# Fitting a nanobody to an acidic face of Immunity protein 8

How does a binder grip a surface where carboxylates lie right beside greasy side chains? Charged groups are costly to pull out of water, while nonpolar ones prefer to be covered. This site on Immunity protein 8, from Streptomyces, mixes the two.

Target sequence: MILPLTHERAELVEVVRIGDPAGQLGSRGLSGEVVEVWVEDEAREALGLAAELPDSAKYRCFLPGWGIRAYDIDDPGPDPLFEVAFCFQCNGARIWGRDVPEELRRQDFDAQSPAGRELLRRFRACVAS

Starting nanobody: QVQLVESGGGVVQAGGSLRLSCAASGSNFIIYLMAWYRQAPGNVRRLVAAIKSGSGSTNYEDSVRGRFTISRDNAENTVSLQMNSLKPEDTAIYYCNVNAYNLEARRRENSWGQGTQVTVSS

Folding the sequences together gives this model.
């Protein structure tokens, strides 16, 4: 999966649980509840996993359960560098951000790859007992 | 809200040493960056040193490099600034600064201490 170049500056990542997956299809941005924050190495590792996601044929659905908002900790502004919604069921992703190129905004990924399985494990750990 | 308590300021002779401390307290926060700033009379507040809460990576203003050491206590949310070889030019109000994610409000927050006076006499 190709992340925006700004991901190299990201050191804080909000982890978002998407309560209304169907509502994301036409959305102008990621919505849902922040359930965890990853900082520094944990943020970079998660973005590294996302960047390592292999391309895949996607299914026709888009029902994302998880998302991220990535921030530069040196930028005090309220806006994230970018936002991602992941559909691990559908092998589909959406990316939002002011400087995100159009060609990056809709991508497919292999949710069953080692990187996909590990990223989902980390998401689920944020809400698991 | 993160609550900040600063201590350790005072008056010292040139060439002397001081140690500043700042304790951060509160609930529902993830602190990711702690720093010291200073403001001399008639000047803007400027960064002196910063430390990342996870990695412990540090950043120093050039004029204090090799003389000042920022550190964080592993058991406490406390940041310290060890100031050695003090010069009259180091005279300023020193401010603790904490950047944290507020889990309740779900936003990044920047908190400042009250400031502590450091005066270096010749």
């Amino acid at each position: 999966m190709i992340l925006p170049l700004t991901h190299e500056r990201a050191e804080l990542v909000e982890v978002v649980r998407i309560g209304d997956p169907a509502g994301q299809l036409g959305s102008r941005g990621l919505s849902g509840e922040v359930v965890e924050v990853w900082v520094e190495d944990e943020a970079r590792e998660a973005l590294g996993l996302a960047a390592e996601l292999p391309d895949s044929a996607k299914y026709r659905c888009f029902l994302p359960g998880w998302g991220i908002r990535a921030y530069d900790i040196d930028d005090p502004g309220p806006d994230p560098l970018f936002e991602v919604a992941f559909c691990f069921q559908c092998n589909g992703a959406r990316i939002w951000g002011r400087d995100v190129p159009e060609e990056l905004r809709r991508q497919d990924f292999d949710a069953q790859s080692p990187a996909g399985r590990e990223l989902l494990r980390r998401f689920r750990a944020c809400v698991a007992s | 809200q993160v609550q900040l308590v600063e201590s350790g300021g005072g008056v010292v002779q040139a060439g002397g040493s001081l140690r500043l401390s700042c304790a951060a307290s509160g609930s529902n926060f993830i602190i990711y960056l702690m720093a010291w700033y200073r403001q001399a009379p008639g000047n803007v507040r400027r960064l002196v040193a910063a430390i990342k809460s996870g990695s412990g990576s540090t950043n120093y203003e050039d004029s204090v490099r090799g003389r000042f050491t920022i550190s964080r206590d592993n058991a406490e949310n406390t940041v310290s600034l060890q100031m050695n070889s003090l010069k009259p030019e180091d005279t300023a109000i020193y401010y603790c600064n904490v950047n944290a994610y507020n889990l309740e409000a779900r936003r990044r927050e920047n908190s400042w201490g009250q400031g502590t006076q450091v005066t270096v006499s010749s």

Every structure and binding effect described here is computed, not measured. Residues are numbered sequentially along each chain, without an antibody scheme. Mutations are always in the binder, and each mutant is built from and compared with the incumbent, the best design so far.

## Y32->H, S55->N, Y101->P and R106->I

Problem: Binder Y32 rests against target L12 and I73, S55 hydrogen-bonds to target E40, Y101 to target E14, and R106 pairs with target E33. Are these four mutations together likely to strengthen binding?

Solution: No, they probably weaken it. The mutant cannot be placed reliably on the target, and no single mutation can be blamed.

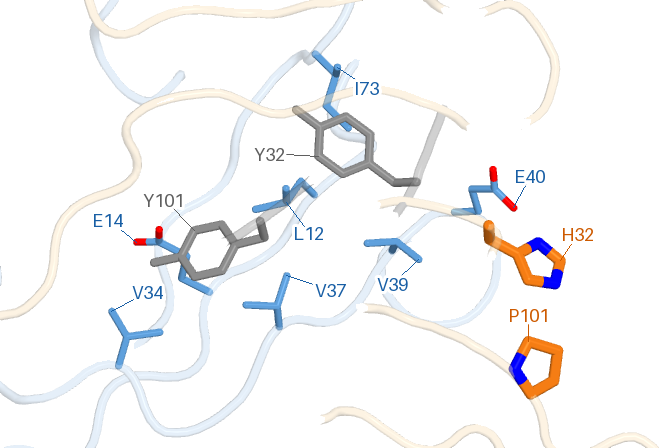
Y32->H and Y101->P near target L12, E14 and I73, with old side chains gray, new ones orange and target residues blue. Dashes in these pictures mark polar contacts in a single prediction; the text counts only contacts that most of the models share.

## Y101->F

Problem: In CDR3, Y101 hydrogen-bonds to target E14 and lies against target V34 and V37. True or false: Y101->F strengthens binding.

Solution: False; predicted binding gets weaker, and the pose becomes uncertain. Only the hydroxyl is removed, so its hydrogen bond probably matters.

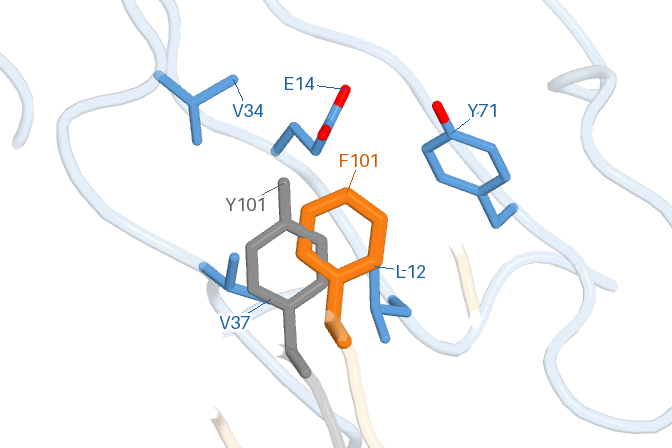
Y101->F beside target E14, V34 and V37.

## Y101->P

Problem: Proline removes the ring covering target V34 and V37 as well. Classify Y101->P as affinity-enhancing, affinity-reducing or neutral.

Solution: Strongly affinity-reducing, by prediction. No dependable pose emerges. Besides lacking tyrosine's reach, proline restricts the backbone and may distort the loop.

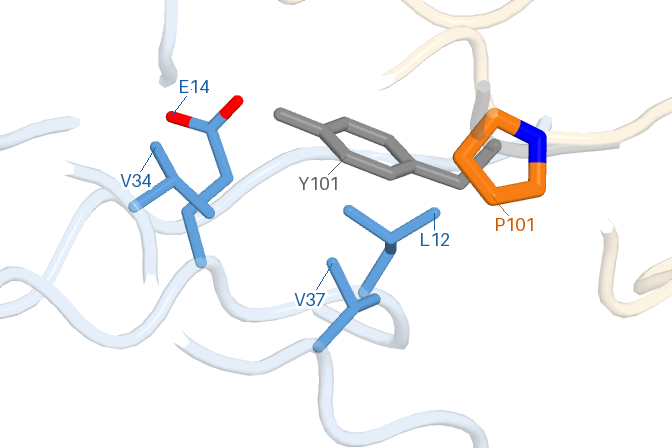
Y101->P overlaid on the incumbent's pose, near target E14, V34 and V37.

## Y32->N

Problem: In CDR1, Y32 covers target L12 and I73. Is Y32->N likely to strengthen binding?

Solution: No, it probably weakens it greatly, leaving the complex ill-defined. A short polar amide seems a poor cover for two aliphatic side chains.

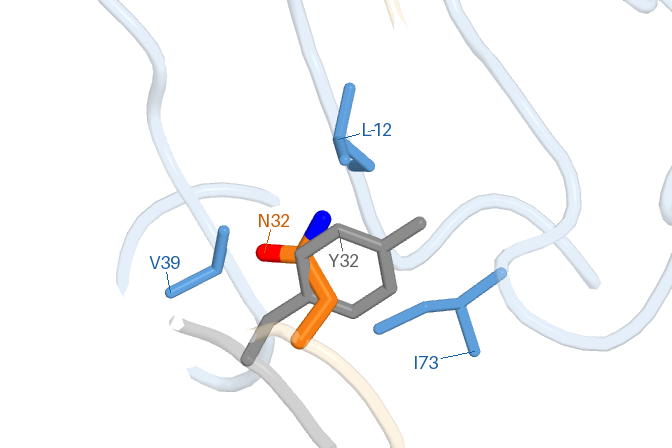
Y32->N beside target L12, V39 and I73.

## Y101->I

Problem: Binder Y101 touches two target valines as well as target E14. True or false: the nonpolar replacement Y101->I strengthens binding.

Solution: False; computed binding gets much weaker, with no settled pose. Greasiness alone appears insufficient: this position seems to use both ring and hydroxyl.

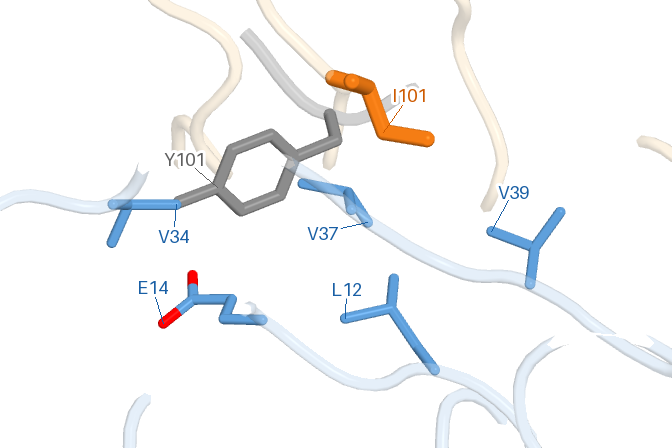
Y101->I among target E14, V34 and V37.

## R106->M

Problem: In CDR3, R106 forms a salt bridge with target E33 and leans on target V34. Is R106->M affinity-enhancing, affinity-reducing or neutral?

Solution: Affinity-enhancing in the prediction, so this mutant becomes the incumbent. Methionine keeps the valine contact and gives up the salt bridge. That ion pair may not have repaid the cost of ordering arginine and stripping away its water.

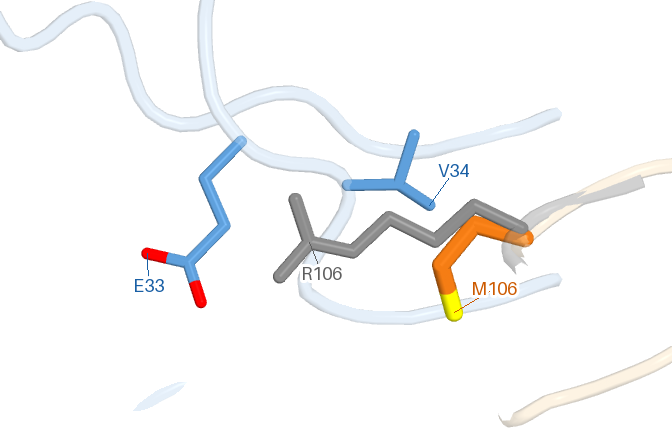
R106->M beside target E33 and V34.

## K52->R

Problem: In CDR2, K52 pairs with target E11 and touches target E40 and I73. Is K52->R likely to strengthen binding?

Solution: Yes, likely, and R52 is carried forward. It keeps those contacts and adds a salt bridge to target D74, presumably because its broad guanidinium group can span two carboxylates.

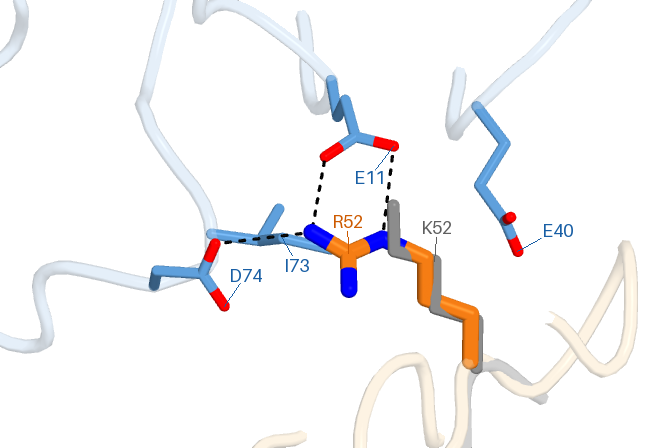
K52->R among target E11, E40, I73 and D74.

## L103->F

Problem: In CDR3, L103 makes no lasting contact with the target. True or false: L103->F strengthens binding.

Solution: False; modelled binding gets weaker. The ring reaches target E36 and V37, binder Y101 trades target L12 for V34, and binder R108 gains a hydrogen bond to the target D72 backbone. These contacts do not readily explain the loss.

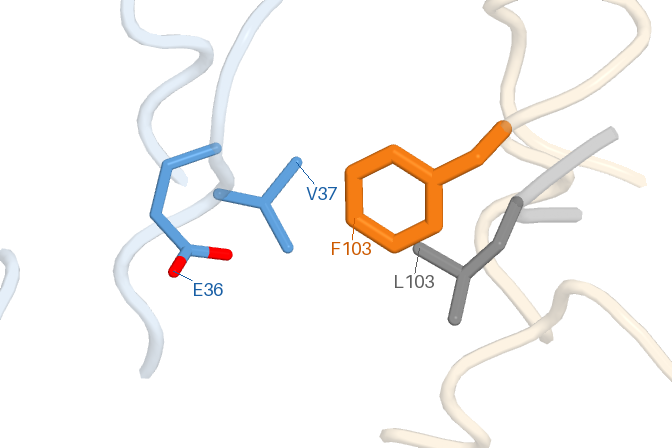
L103->F beside target E36 and V37.

## R108->F

Problem: In CDR3, R108 lies against target L12 and Y71 and hydrogen-bonds to the target backbone at D75 and G77. Classify R108->F as affinity-enhancing, affinity-reducing or neutral.

Solution: Predicted to be sharply affinity-reducing, with no trustworthy pose. Phenylalanine cannot make those hydrogen bonds, on which this incumbent may depend.

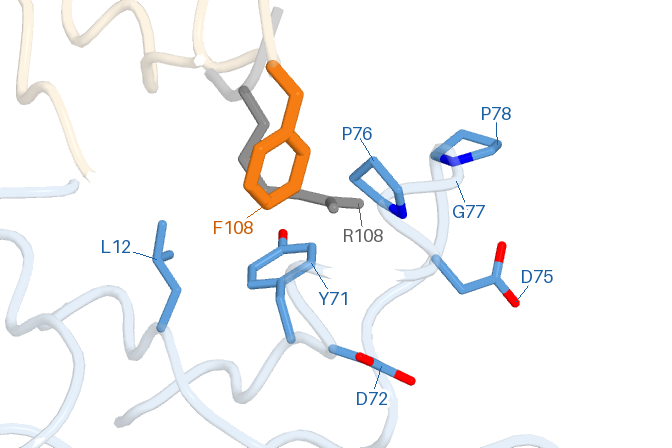
R108->F near target L12, Y71, D75 and G77.

## L33->F

Problem: In CDR1, L33 only grazes target I73 and D74. Is L33->F likely to strengthen binding?

Solution: No, it probably weakens it severely. The binder's placement becomes unclear. Such faint contacts explain little, though the ring might crowd neighbouring binder residues.

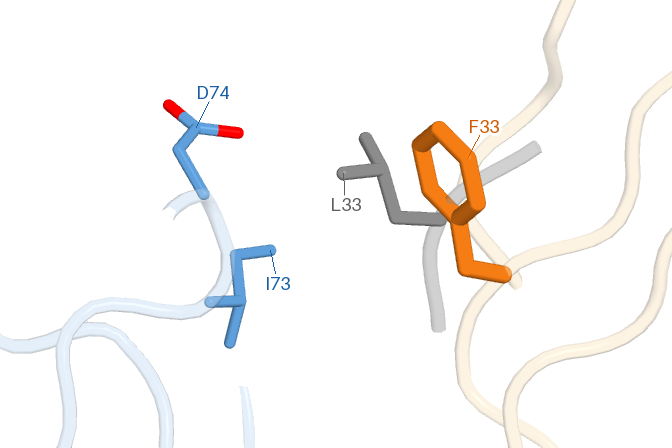
L33->F near target I73 and D74.

## Y32->L, L33->V, R52->N and Y101->A

Problem: Binder Y32 and, marginally, L33 meet target I73, R52 bridges target E11 and D74, and Y101 bonds to target E14. True or false: shrinking all four strengthens binding.

Solution: False; binding is expected to be far weaker, and no clear pose remains. Losing both rings and the salt bridges is a plausible cause, but their shares cannot be separated.

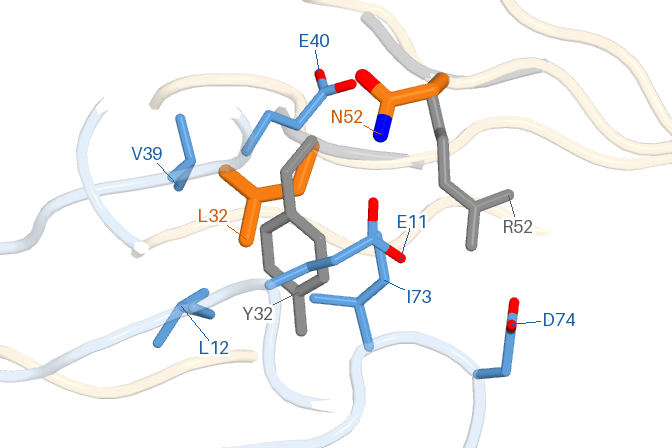
R52->N and Y32->L overlaid on the incumbent's pose, near target E11, L12, I73 and D74.

## R108->N

Problem: Binder R108 reaches the target backbone at D75 and G77, and asparagine also donates hydrogen bonds. Is R108->N affinity-enhancing, affinity-reducing or neutral?

Solution: Heavily affinity-reducing, as computed, with the pose in doubt. Asparagine is probably too short to reach that backbone or cover target L12 and Y71.

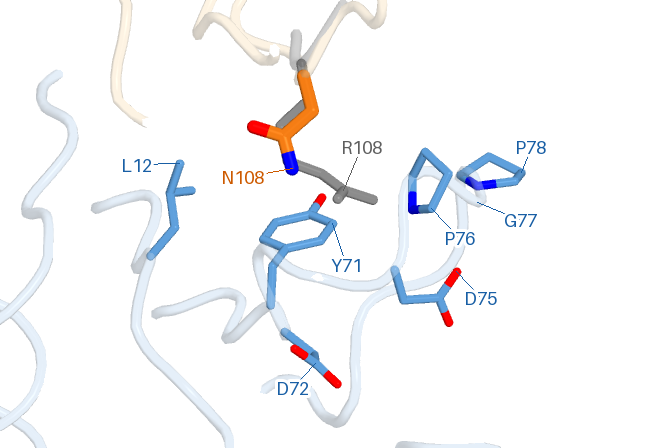
R108->N overlaid on the incumbent's pose, near target L12, Y71, D75 and G77.

## I30->K, G54->R, L103->F and R108->F

Problem: Binder I30 brushes target V37, the G54 backbone bonds to target E40, L103 has no regular partner, and R108 holds target L12, Y71 and the nearby loop. Are these mutations together likely to strengthen binding?

Solution: Yes, likely, and all four enter the incumbent. The pose shifts. In CDR1, K30 pairs with target E36 and bonds to the target V37 backbone. In CDR2, R54 keeps the backbone hydrogen bond, lies along target V39 to E42, and forms salt bridges with target D41 and E42.

Binder F103 covers target V34, E36 and V37, while F108 sits against target L12, E14, Y71 and P76. Elsewhere in the binder, Y32 gains target V39, Y101 trades target L12 for V34, and R52 loses its bridge to target D74.

Each phenylalanine is unfavorable alone, so context matters. Perhaps the new cations support a pose that accommodates the rings, but the gain can be credited only to the whole set.

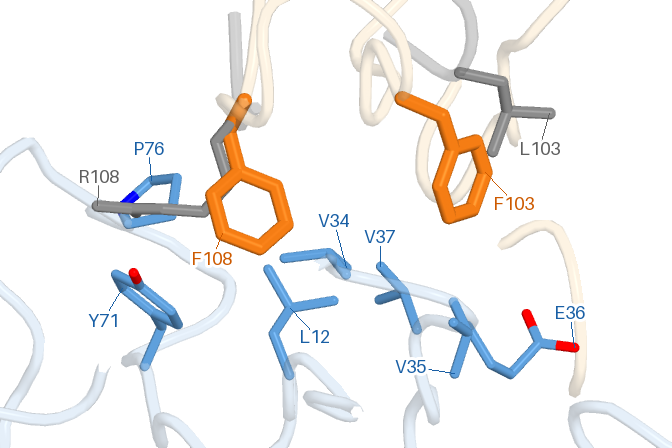
R108->F and L103->F with target L12, V34, E36, V37, Y71 and P76.

## Y32->P, R52->K, S53->T and F108->V

Problem: Binder Y32 and F108 both touch target L12, R52 pairs with target E11 but sits near the like-charged target R44, and S53 skims target E40. True or false: these mutations together strengthen binding.

Solution: False; predicted binding gets far weaker, without a convincing pose. Removing two rings from the nonpolar patch may be responsible, although no mutation is isolated here.

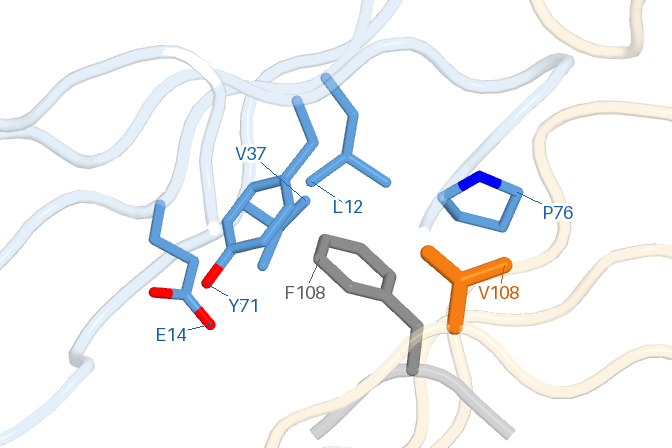
F108->V near target L12, E14, Y71 and P76.

## E104->D

Problem: In CDR3, E104 has no consistent target partner. Classify E104->D as affinity-enhancing, affinity-reducing or neutral.

Solution: Neutral by prediction, so the incumbent stays. Aspartate keeps the charge and likewise finds no partner, which probably explains why little changes.

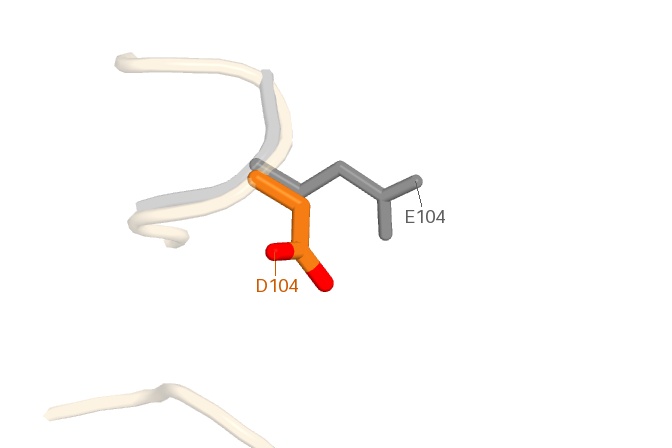
E104->D, with no target residue near enough to draw.

## M106->T

Problem: Binder M106 leans on target V34. Is M106->T likely to strengthen binding?

Solution: No, it is probably neutral, and methionine stays. Threonine loses the valine and only grazes target E14. The earlier gain here may therefore owe more to removing arginine than to methionine's packing.

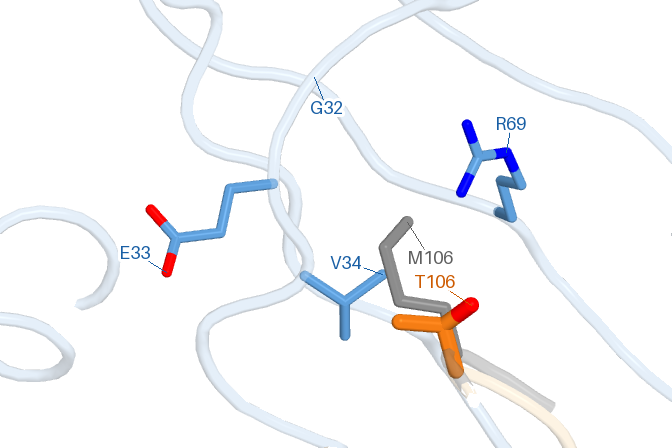
M106->T near target G32, E33, V34 and R69.

## What this target wants

The best design carries I30->K, K52->R, G54->R, L103->F, R106->M and R108->F. Its interface is modelled with confidence, and it is predicted to bind far better than the starting nanobody.

Final sequence: QVQLVESGGGVVQAGGSLRLSCAASGSNFKIYLMAWYRQAPGNVRRLVAAIRSRSGSTNYEDSVRGRFTISRDNAENTVSLQMNSLKPEDTAIYYCNVNAYNFEAMRFENSWGQGTQVTVSS

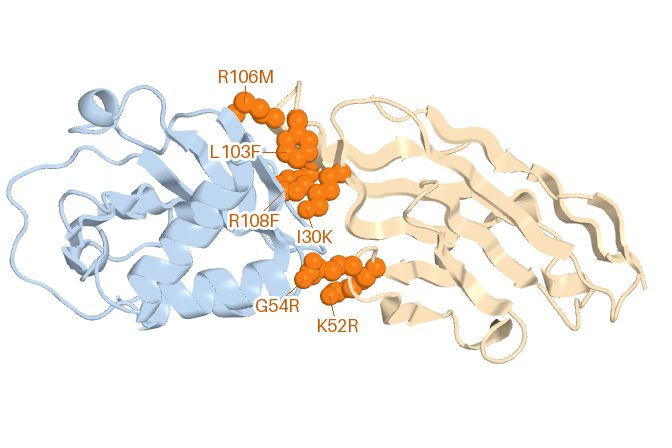
The final complex, with the target pale blue, the binder pale orange and side chains that differ from the start as orange spheres.

The predictions favor aromatic cover for the target's nonpolar residues. Keep binder Y32 over target L12, V39 and I73, and keep Y101, whose ring covers target V34 and V37 while its hydroxyl bonds to target E14.

They also favor long cations facing the acids: binder R52 at target E11 and, as part of a set with F103 and F108, K30 at target E36 and R54 at target D41 and E42. Binder S55 retains its hydrogen bonds to target E40. Not every acid needs a partner, however: position 106 does better with methionine than arginine, and threonine serves about as well as methionine.

The predictions argue against replacing either tyrosine, putting phenylalanine at 33, placing a short side chain at 108, or introducing F103 or F108 alone.